# Changing a nanobody's interface with a diphosphokinase

The target is 2-amino-4-hydroxy-6-hydroxymethyldihydropteridine diphosphokinase from Oceanospirillum.

Target sequence: MARVYLSLGSNIEAEKYILKGLDALYQAYGDLQLSPAVESEPVGFQGDNFINLMAVIETDLPLAELSRQLRQIEYDHGREEHVVKFSGRTLDIDIVMIDDLCGEHDGIRLPRRDLFEHGYMLYPTSLMEPDLVPPGQEKTARQLWQVFPHTEQQLWLRELFWQGRNISEVQE

Starting nanobody, numbered sequentially along the chain: DVQLQASGGGSVQAGGSLRLSCVASQNINLFVSIGWYRQVPGSQRERVALIRFRSTEYAGSVEGRFTISRDNAKNSIYLQMNNLKPEDSAVYYCRADGLGIYWGQGTQVTVSS

The two are predicted to dock like this:
Amino acid sequence: MARVYLSLGSNIEAEKYILKGLDALYQAYGDLQLSPAVESEPVGFQGDNFINLMAVIETDLPLAELSRQLRQIEYDHGREEHVVKFSGRTLDIDIVMIDDLCGEHDGIRLPRRDLFEHGYMLYPTSLMEPDLVPPGQEKTARQLWQVFPHTEQQLWLRELFWQGRNISEVQE
Amino acid sequence: DVQLQASGGGSVQAGGSLRLSCVASQNINLFVSIGWYRQVPGSQRERVALIRFRSTEYAGSVEGRFTISRDNAKNSIYLQMNNLKPEDSAVYYCRADGLGIYWGQGTQVTVSS
Repeated sequence: MARVYLSLGSNIEAEKYILKGLDALYQAYGDLQLSPAVESEPVGFQGDNFINLMAVIETDLPLAELSRQLRQIEYDHGREEHVVKFSGRTLDIDIVMIDDLCGEHDGIRLPRRDLFEHGYMLYPTSLMEPDLVPPGQEKTARQLWQVFPHTEQQLWLRELFWQGRNISEVQE
Repeated sequence: DVQLQASGGGSVQAGGSLRLSCVASQNINLFVSIGWYRQVPGSQRERVALIRFRSTEYAGSVEGRFTISRDNAKNSIYLQMNNLKPEDSAVYYCRADGLGIYWGQGTQVTVSS
């Protein structure tokens, strides 16, 4: 079983489609470890705000088959074959990390570079696993966030209720 | 790391008002919760007021007299304390919950009869 970190994002009926995405992941892969949800303003175009979060699954699937299944989930939730740049998204699910894998595997770069470049990926990862040292890094997720430019994107935590639980609530 | 700076304490007569401020070194929208606690010597810190996402919560003993508010542009929260009573005398602390639990330095509030 490998631990696979997924990023979910949406800015078209975002709460609805994120919850549908979580349902699909739960149905396909079982129990999920979830980050808090974040909301942000779109960059580079006009549109509704994004909701993003991280989900961790465990699976024995080969990477190519997992990638195919995740793409099928996206298609089932409004993804079109030829996506227009700078357009809204009902549901994006990206593979971010798989265990300690580094580099290109079946055409997929791991860790996904977006993890280190965007607060909407890095911050929820840091809340979920602050002591994680991503493959190829020397700093923990907490430490990476501490040096991340905090003012570049309008980003905030938001509530998201899934299966009767507010997934954005941090246990005290 | 996240730092919280509390200020605005002082001495007032019963029935008076004070406004406490707390400035965070990080965007306060990234905290799960942020608010005010107080402590009387020999007791545990008790929650006074809390902002959790878009809601506010108050201790029953201060409801109707205290108001918590926020100014996101200044990364600050405030506690407006009206109709102060001697039993409100305490050291007041701001606290934020995010990647960890962060406490500010205390600010003393003293209410005279």

Every structure here is predicted, and every verdict on binding is computed from those structures rather than measured.

1. What happens when the binder takes N29Q and L99I together? N29, in CDR1, lies against target W156 and makes a backbone hydrogen bond with L157, while L99, in CDR3, rests on target Y123, S126, L127 and W145 and has a backbone hydrogen bond to R142. The variant is predicted to bind better and becomes the template. Q29 keeps the old contacts, I99 keeps its neighbors and now packs against R142, and binder L30 gains target W156 as binder V32 loses L157. Isoleucine's shape may suit this largely hydrophobic helical patch, though either change could be responsible.

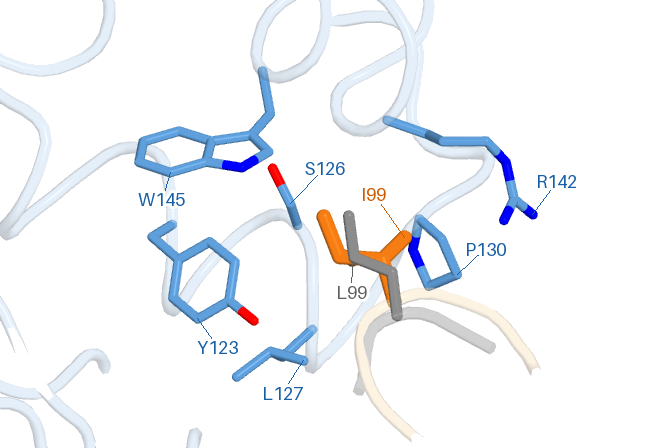
L99I is shown with target Y123, S126, L127, P130, R142 and W145, with the old side chain gray, the new one orange and target residues blue. Each close-up shows one of several predicted models, with close polar atoms joined by dashes; the description keeps to bonds found in a majority of the models.

2. Is there room for V32F and G98M? Binder V32 touches only target V170, and G98 grazes target Y123 and L127. Predicted affinity decreases sharply. F32 spreads across target P36, L127, L157 and S168 through V170, and M98 leans on Y123, but binder I99 loses Y123 and W145. The added bulk probably pushes I99 out of place, a cost the new contacts do not repay.

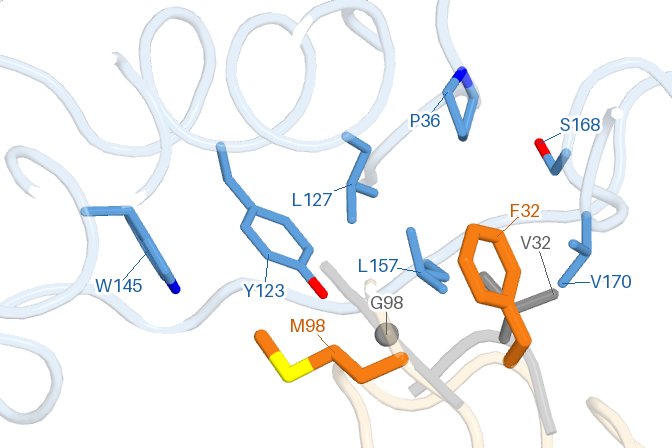
V32F and G98M appear among target P36, Y123, L127, W145, L157, S168 and V170.

3. How do Q29L and I99V fare? Binder Q29 holds the target strand at W156 and L157, and I99 sits in the helical patch. Predicted binding is much weaker. The nanobody adopts a different pose, in which L29 has no lasting contact and V99 meets target Q146. Valine may be too short to fill the patch, but its effect cannot be separated from that of Q29L.

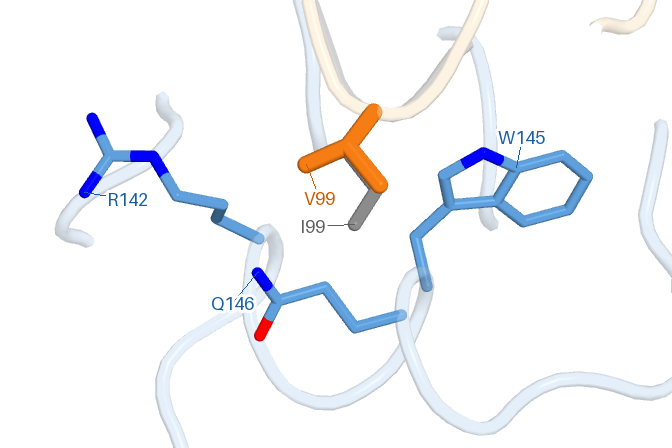
I99V is drawn near target R142, W145 and Q146, with the old binder laid onto the variant's pose.

4. What about F53M with I99T? Binder F53, in CDR2, covers target L157, R158, E159 and S168, while I99 lies against target Y123, L127, W145 and their neighbors. This variant is expected to be a far weaker binder. It cannot be placed reliably on the target, so there are no new contacts to read. One plausible cost is putting a small, polar threonine among hydrophobic side chains, although methionine may contribute too.

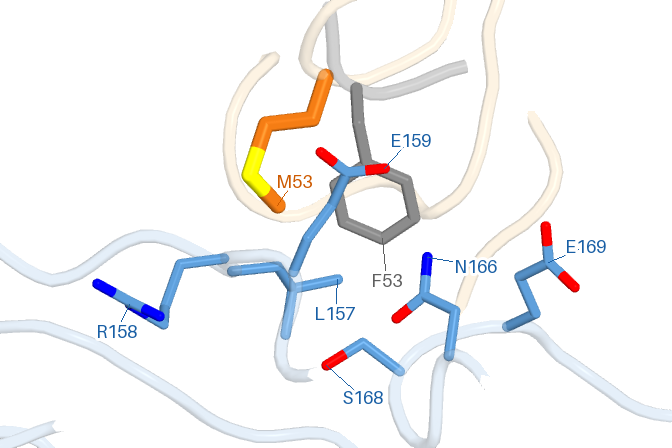
F53M is laid onto the template's pose beside target L157, R158, E159, N166, S168 and E169.

5. What does G100D do on its own? Binder G100 has no side chain and only brushes target R142. Predicted affinity increases, and this variant becomes the template. D100 lies against R142 and forms a salt bridge with it. Here the gain belongs to a single change, and the likely reason is that a negative charge now meets a positive one beside the patch that binder I99 occupies.

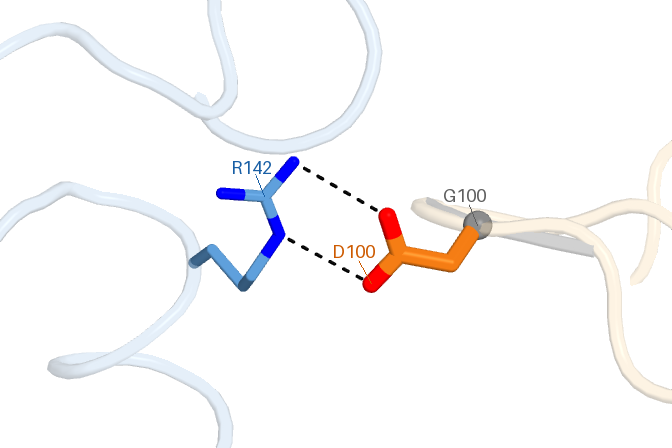
G100D is shown next to target R142.

6. How does CDR1 respond to Q26L and L30R? Binder Q26 only skims target W145 and H150, whereas L30 nestles against target Y123, L155 and W156, with a backbone hydrogen bond to Y123. The variant is predicted to bind far worse, and no dependable pose emerges. A long, charged arginine probably fits poorly among the nonpolar surfaces that surround the leucine, though Q26L is not tested separately.

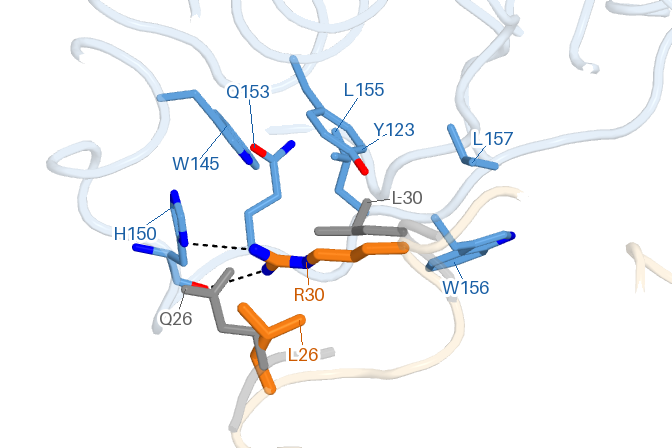
L30R and Q26L appear with target Y123, W145, H150, Q153, L155, W156 and L157.

7. What if the only change is L30F? Binder L30 again starts against target Y123, L155 and W156, and this time its replacement is hydrophobic. Predicted binding is far weaker, and the nanobody's position on the target becomes uncertain. Hydrophobic character alone is evidently not enough. The site seems to need the size and shape of leucine, with little room for a rigid ring.

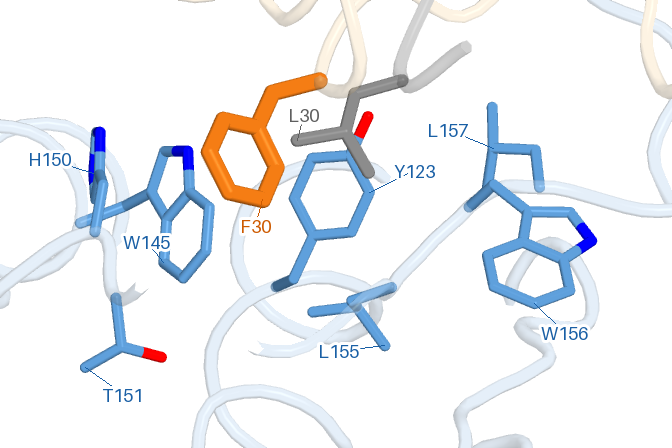
L30F is drawn among target Y123, W145, H150, T151, L155, W156 and L157.

8. Where does Q29L lead when paired with F53H? Binder Q29 contacts target W156 and L157, and F53 lies over target L157, R158, E159 and S168. Predicted affinity decreases greatly. L29 keeps the contacts that glutamine makes, H53 keeps all but R158, and binder R54 now touches target E159. These small shifts do not explain so large a drop, and either change may be the cause.

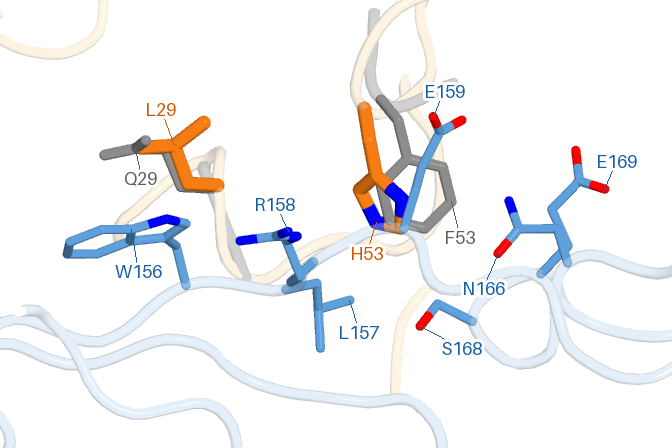
F53H and Q29L are shown with target W156, L157, R158, E159, N166, S168 and E169.

9. What comes of F53L with G98S? Binder F53 rests on target L157 through E159 and on S168, while G98 is just within reach of target Y123 and L127. The variant is predicted to bind worse. L53 loses R158, S98 forms a hydrogen bond to Y123, and binder R54 picks up target E159. A new hydrogen bond therefore guarantees nothing. Position 98 may need the small size or flexibility of glycine, although this pair alone cannot establish that.

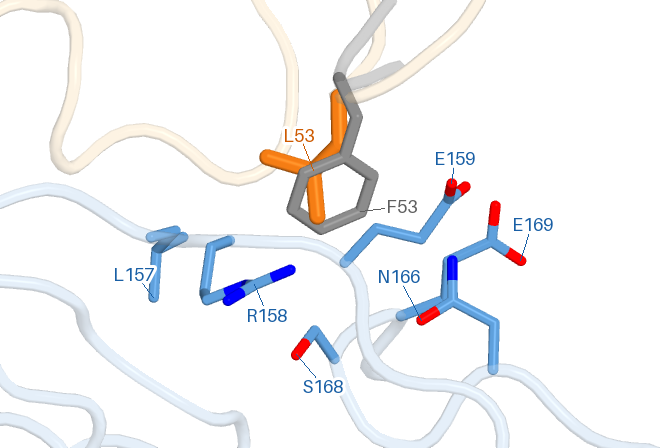
F53L appears beside target L157, R158, E159, N166, S168 and E169.

10. How do V32L and D97R play out? Binder V32 touches target V170, and D97 has no stable contact, though in the starting design it sits near the like charge of target E172. This variant is expected to be a stronger binder and becomes the template. L32 reaches target P36 and L157 as well as V170, and R97 also lies against V170. Target E172 gains a hydrogen bond from binder S33, packing from L50 and a salt bridge from R95. Leucine probably fills spare space, while replacing the acidic aspartate may let E172 settle against the binder; the credit cannot be divided.

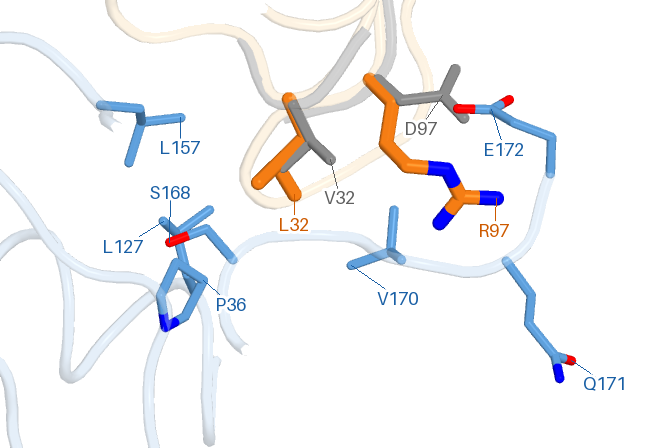
V32L and D97R are drawn with target P36, L127, L157, S168, V170, Q171 and E172.

11. Does L50F make a difference? Binder L50, in CDR2, lies against target E172. Predicted affinity is about the same, so the template keeps leucine. F50 touches E172 and finds no further partner, which suggests that this spot at the end of the target chain accepts a ring without rewarding it.

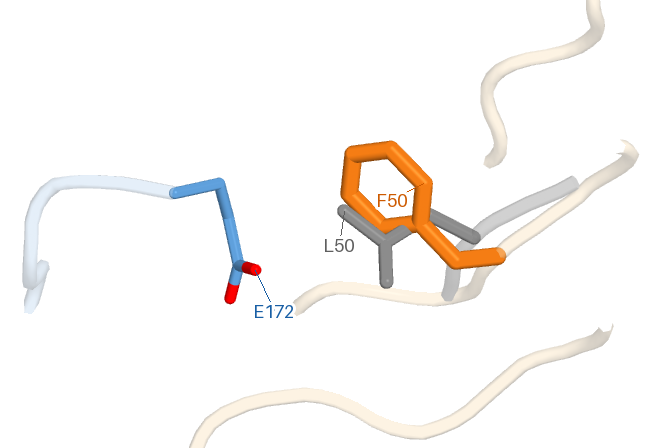
L50F is shown beside target E172.

12. What follows from R52S and F53I? Binder R52 forms a salt bridge with target E169, and F53 covers target L157, R158, E159 and S168. Predicted binding hardly changes, and the template stays. S52 makes no persistent contact, and I53 retains only L157 and E159. Unless the changes offset each other, the lost contacts add little, perhaps because water competes for the salt bridge and isoleucine supplies enough nonpolar surface.

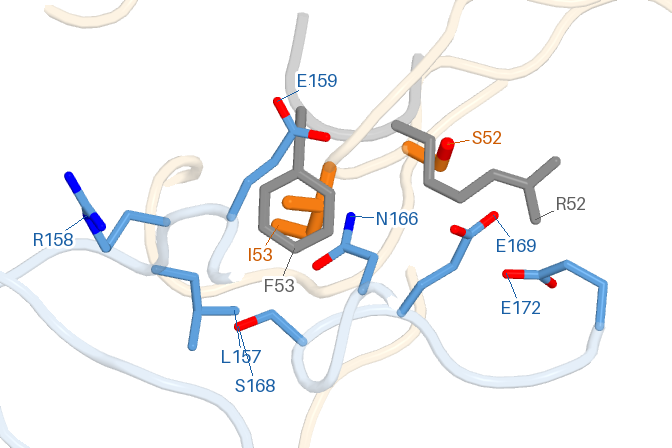
F53I and R52S appear with target L157, R158, E159, N166, S168, E169 and E172.

13. How does F53L behave alone on the present template? The binder's ring starts on target L157, R158, E159 and S168. The variant is predicted to bind about as well, and F53 is retained. L53 keeps all those partners, and binder R54 gains target E159, so an aromatic ring seems unnecessary here. This points toward G98S as the liability in variant 9, with the caution that the templates differ.

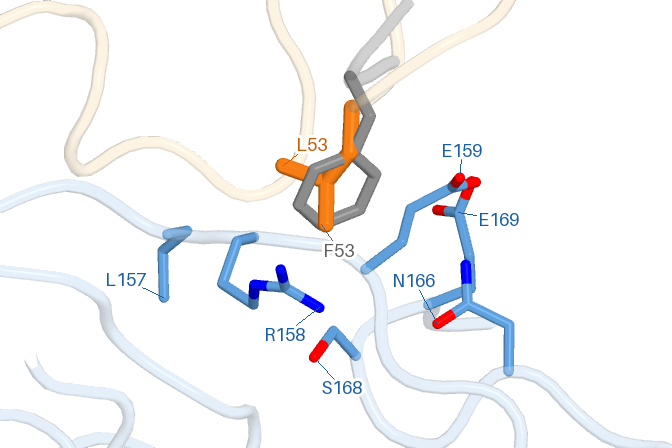
F53L is drawn against target L157, R158, E159, N166, S168 and E169.

14. What is the effect of R54H? Binder R54 makes only glancing contact with target E159. Predicted affinity is essentially unchanged, and the change is not carried forward. H54 is just as loosely engaged with E159. The arginine's positive charge apparently contributes little, despite the acidic residue nearby.

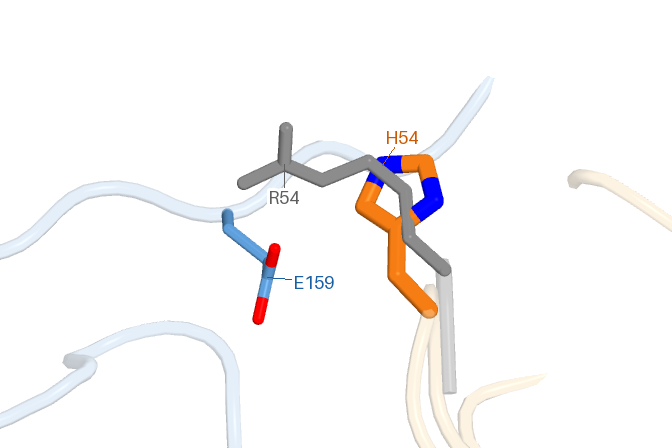
R54H is shown near target E159.

15. What do F53G and I101E do together? Binder F53 lies on target L157, R158, E159 and S168, while I101, in CDR3, has no consistent contact. Predicted binding is weaker. G53 only grazes E159, E101 finds no partner, and binder L50 loses target E172. Removing the side chain at 53 likely sacrifices useful packing, though an indirect effect of the new glutamate remains possible.

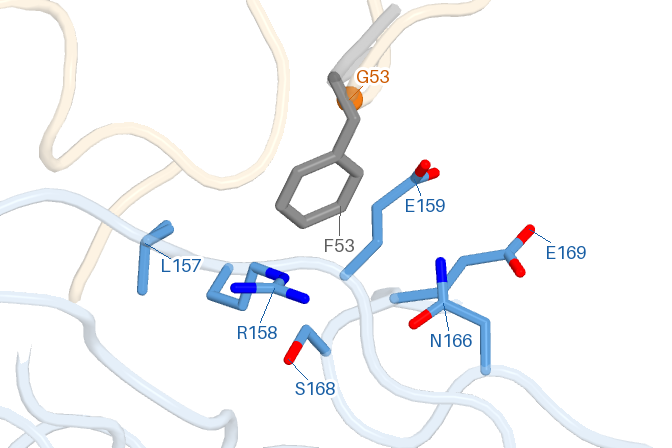
F53G appears with target L157, R158, E159, N166, S168 and E169.

The best design overall is variant 10, which carries N29Q, V32L, D97R, L99I and G100D. Its interface is modelled with confidence, and it is predicted to bind far better than the starting nanobody.

Final sequence: DVQLQASGGGSVQAGGSLRLSCVASQNIQLFLSIGWYRQVPGSQRERVALIRFRSTEYAGSVEGRFTISRDNAKNSIYLQMNNLKPEDSAVYYCRARGIDIYWGQGTQVTVSS

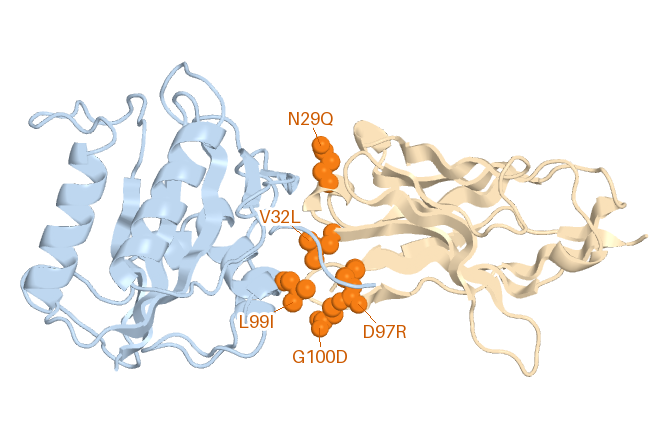
The whole final complex shows the target in pale blue and the binder in pale orange, with side chains that differ from the start as orange spheres.

What, then, does this target want from a binder? The predictions favor a center of medium-sized, branched hydrophobic side chains: binder L30 against target Y123, L155 and W156, binder L32 against P36, L157 and V170, and binder I99 in the helical patch around Y123, L127 and W145. Alongside these, binder N27 and Q29 form hydrogen bonds to the backbone of the target strand at L155 and L157.

Around that center, the predictions favor complementary charge, with binder D100 facing target R142, binder R95 and S33 holding target E172, and arginine in place of aspartate at binder position 97. Binder position 53 appears to want a substantial hydrophobic side chain, with phenylalanine, leucine and isoleucine all serving, while positions 50, 52 and 54 tolerate the changes tried.

The clearest thing to avoid is phenylalanine at binder position 30. Predicted binding also weakens in variants with arginine at 30, leucine at 29, phenylalanine at 32, methionine or serine at 98, valine or threonine at 99, or glycine, histidine or methionine at 53, although each of these comes paired with another change. Throughout, the predictions favor a close fit at the center over simply adding contacts.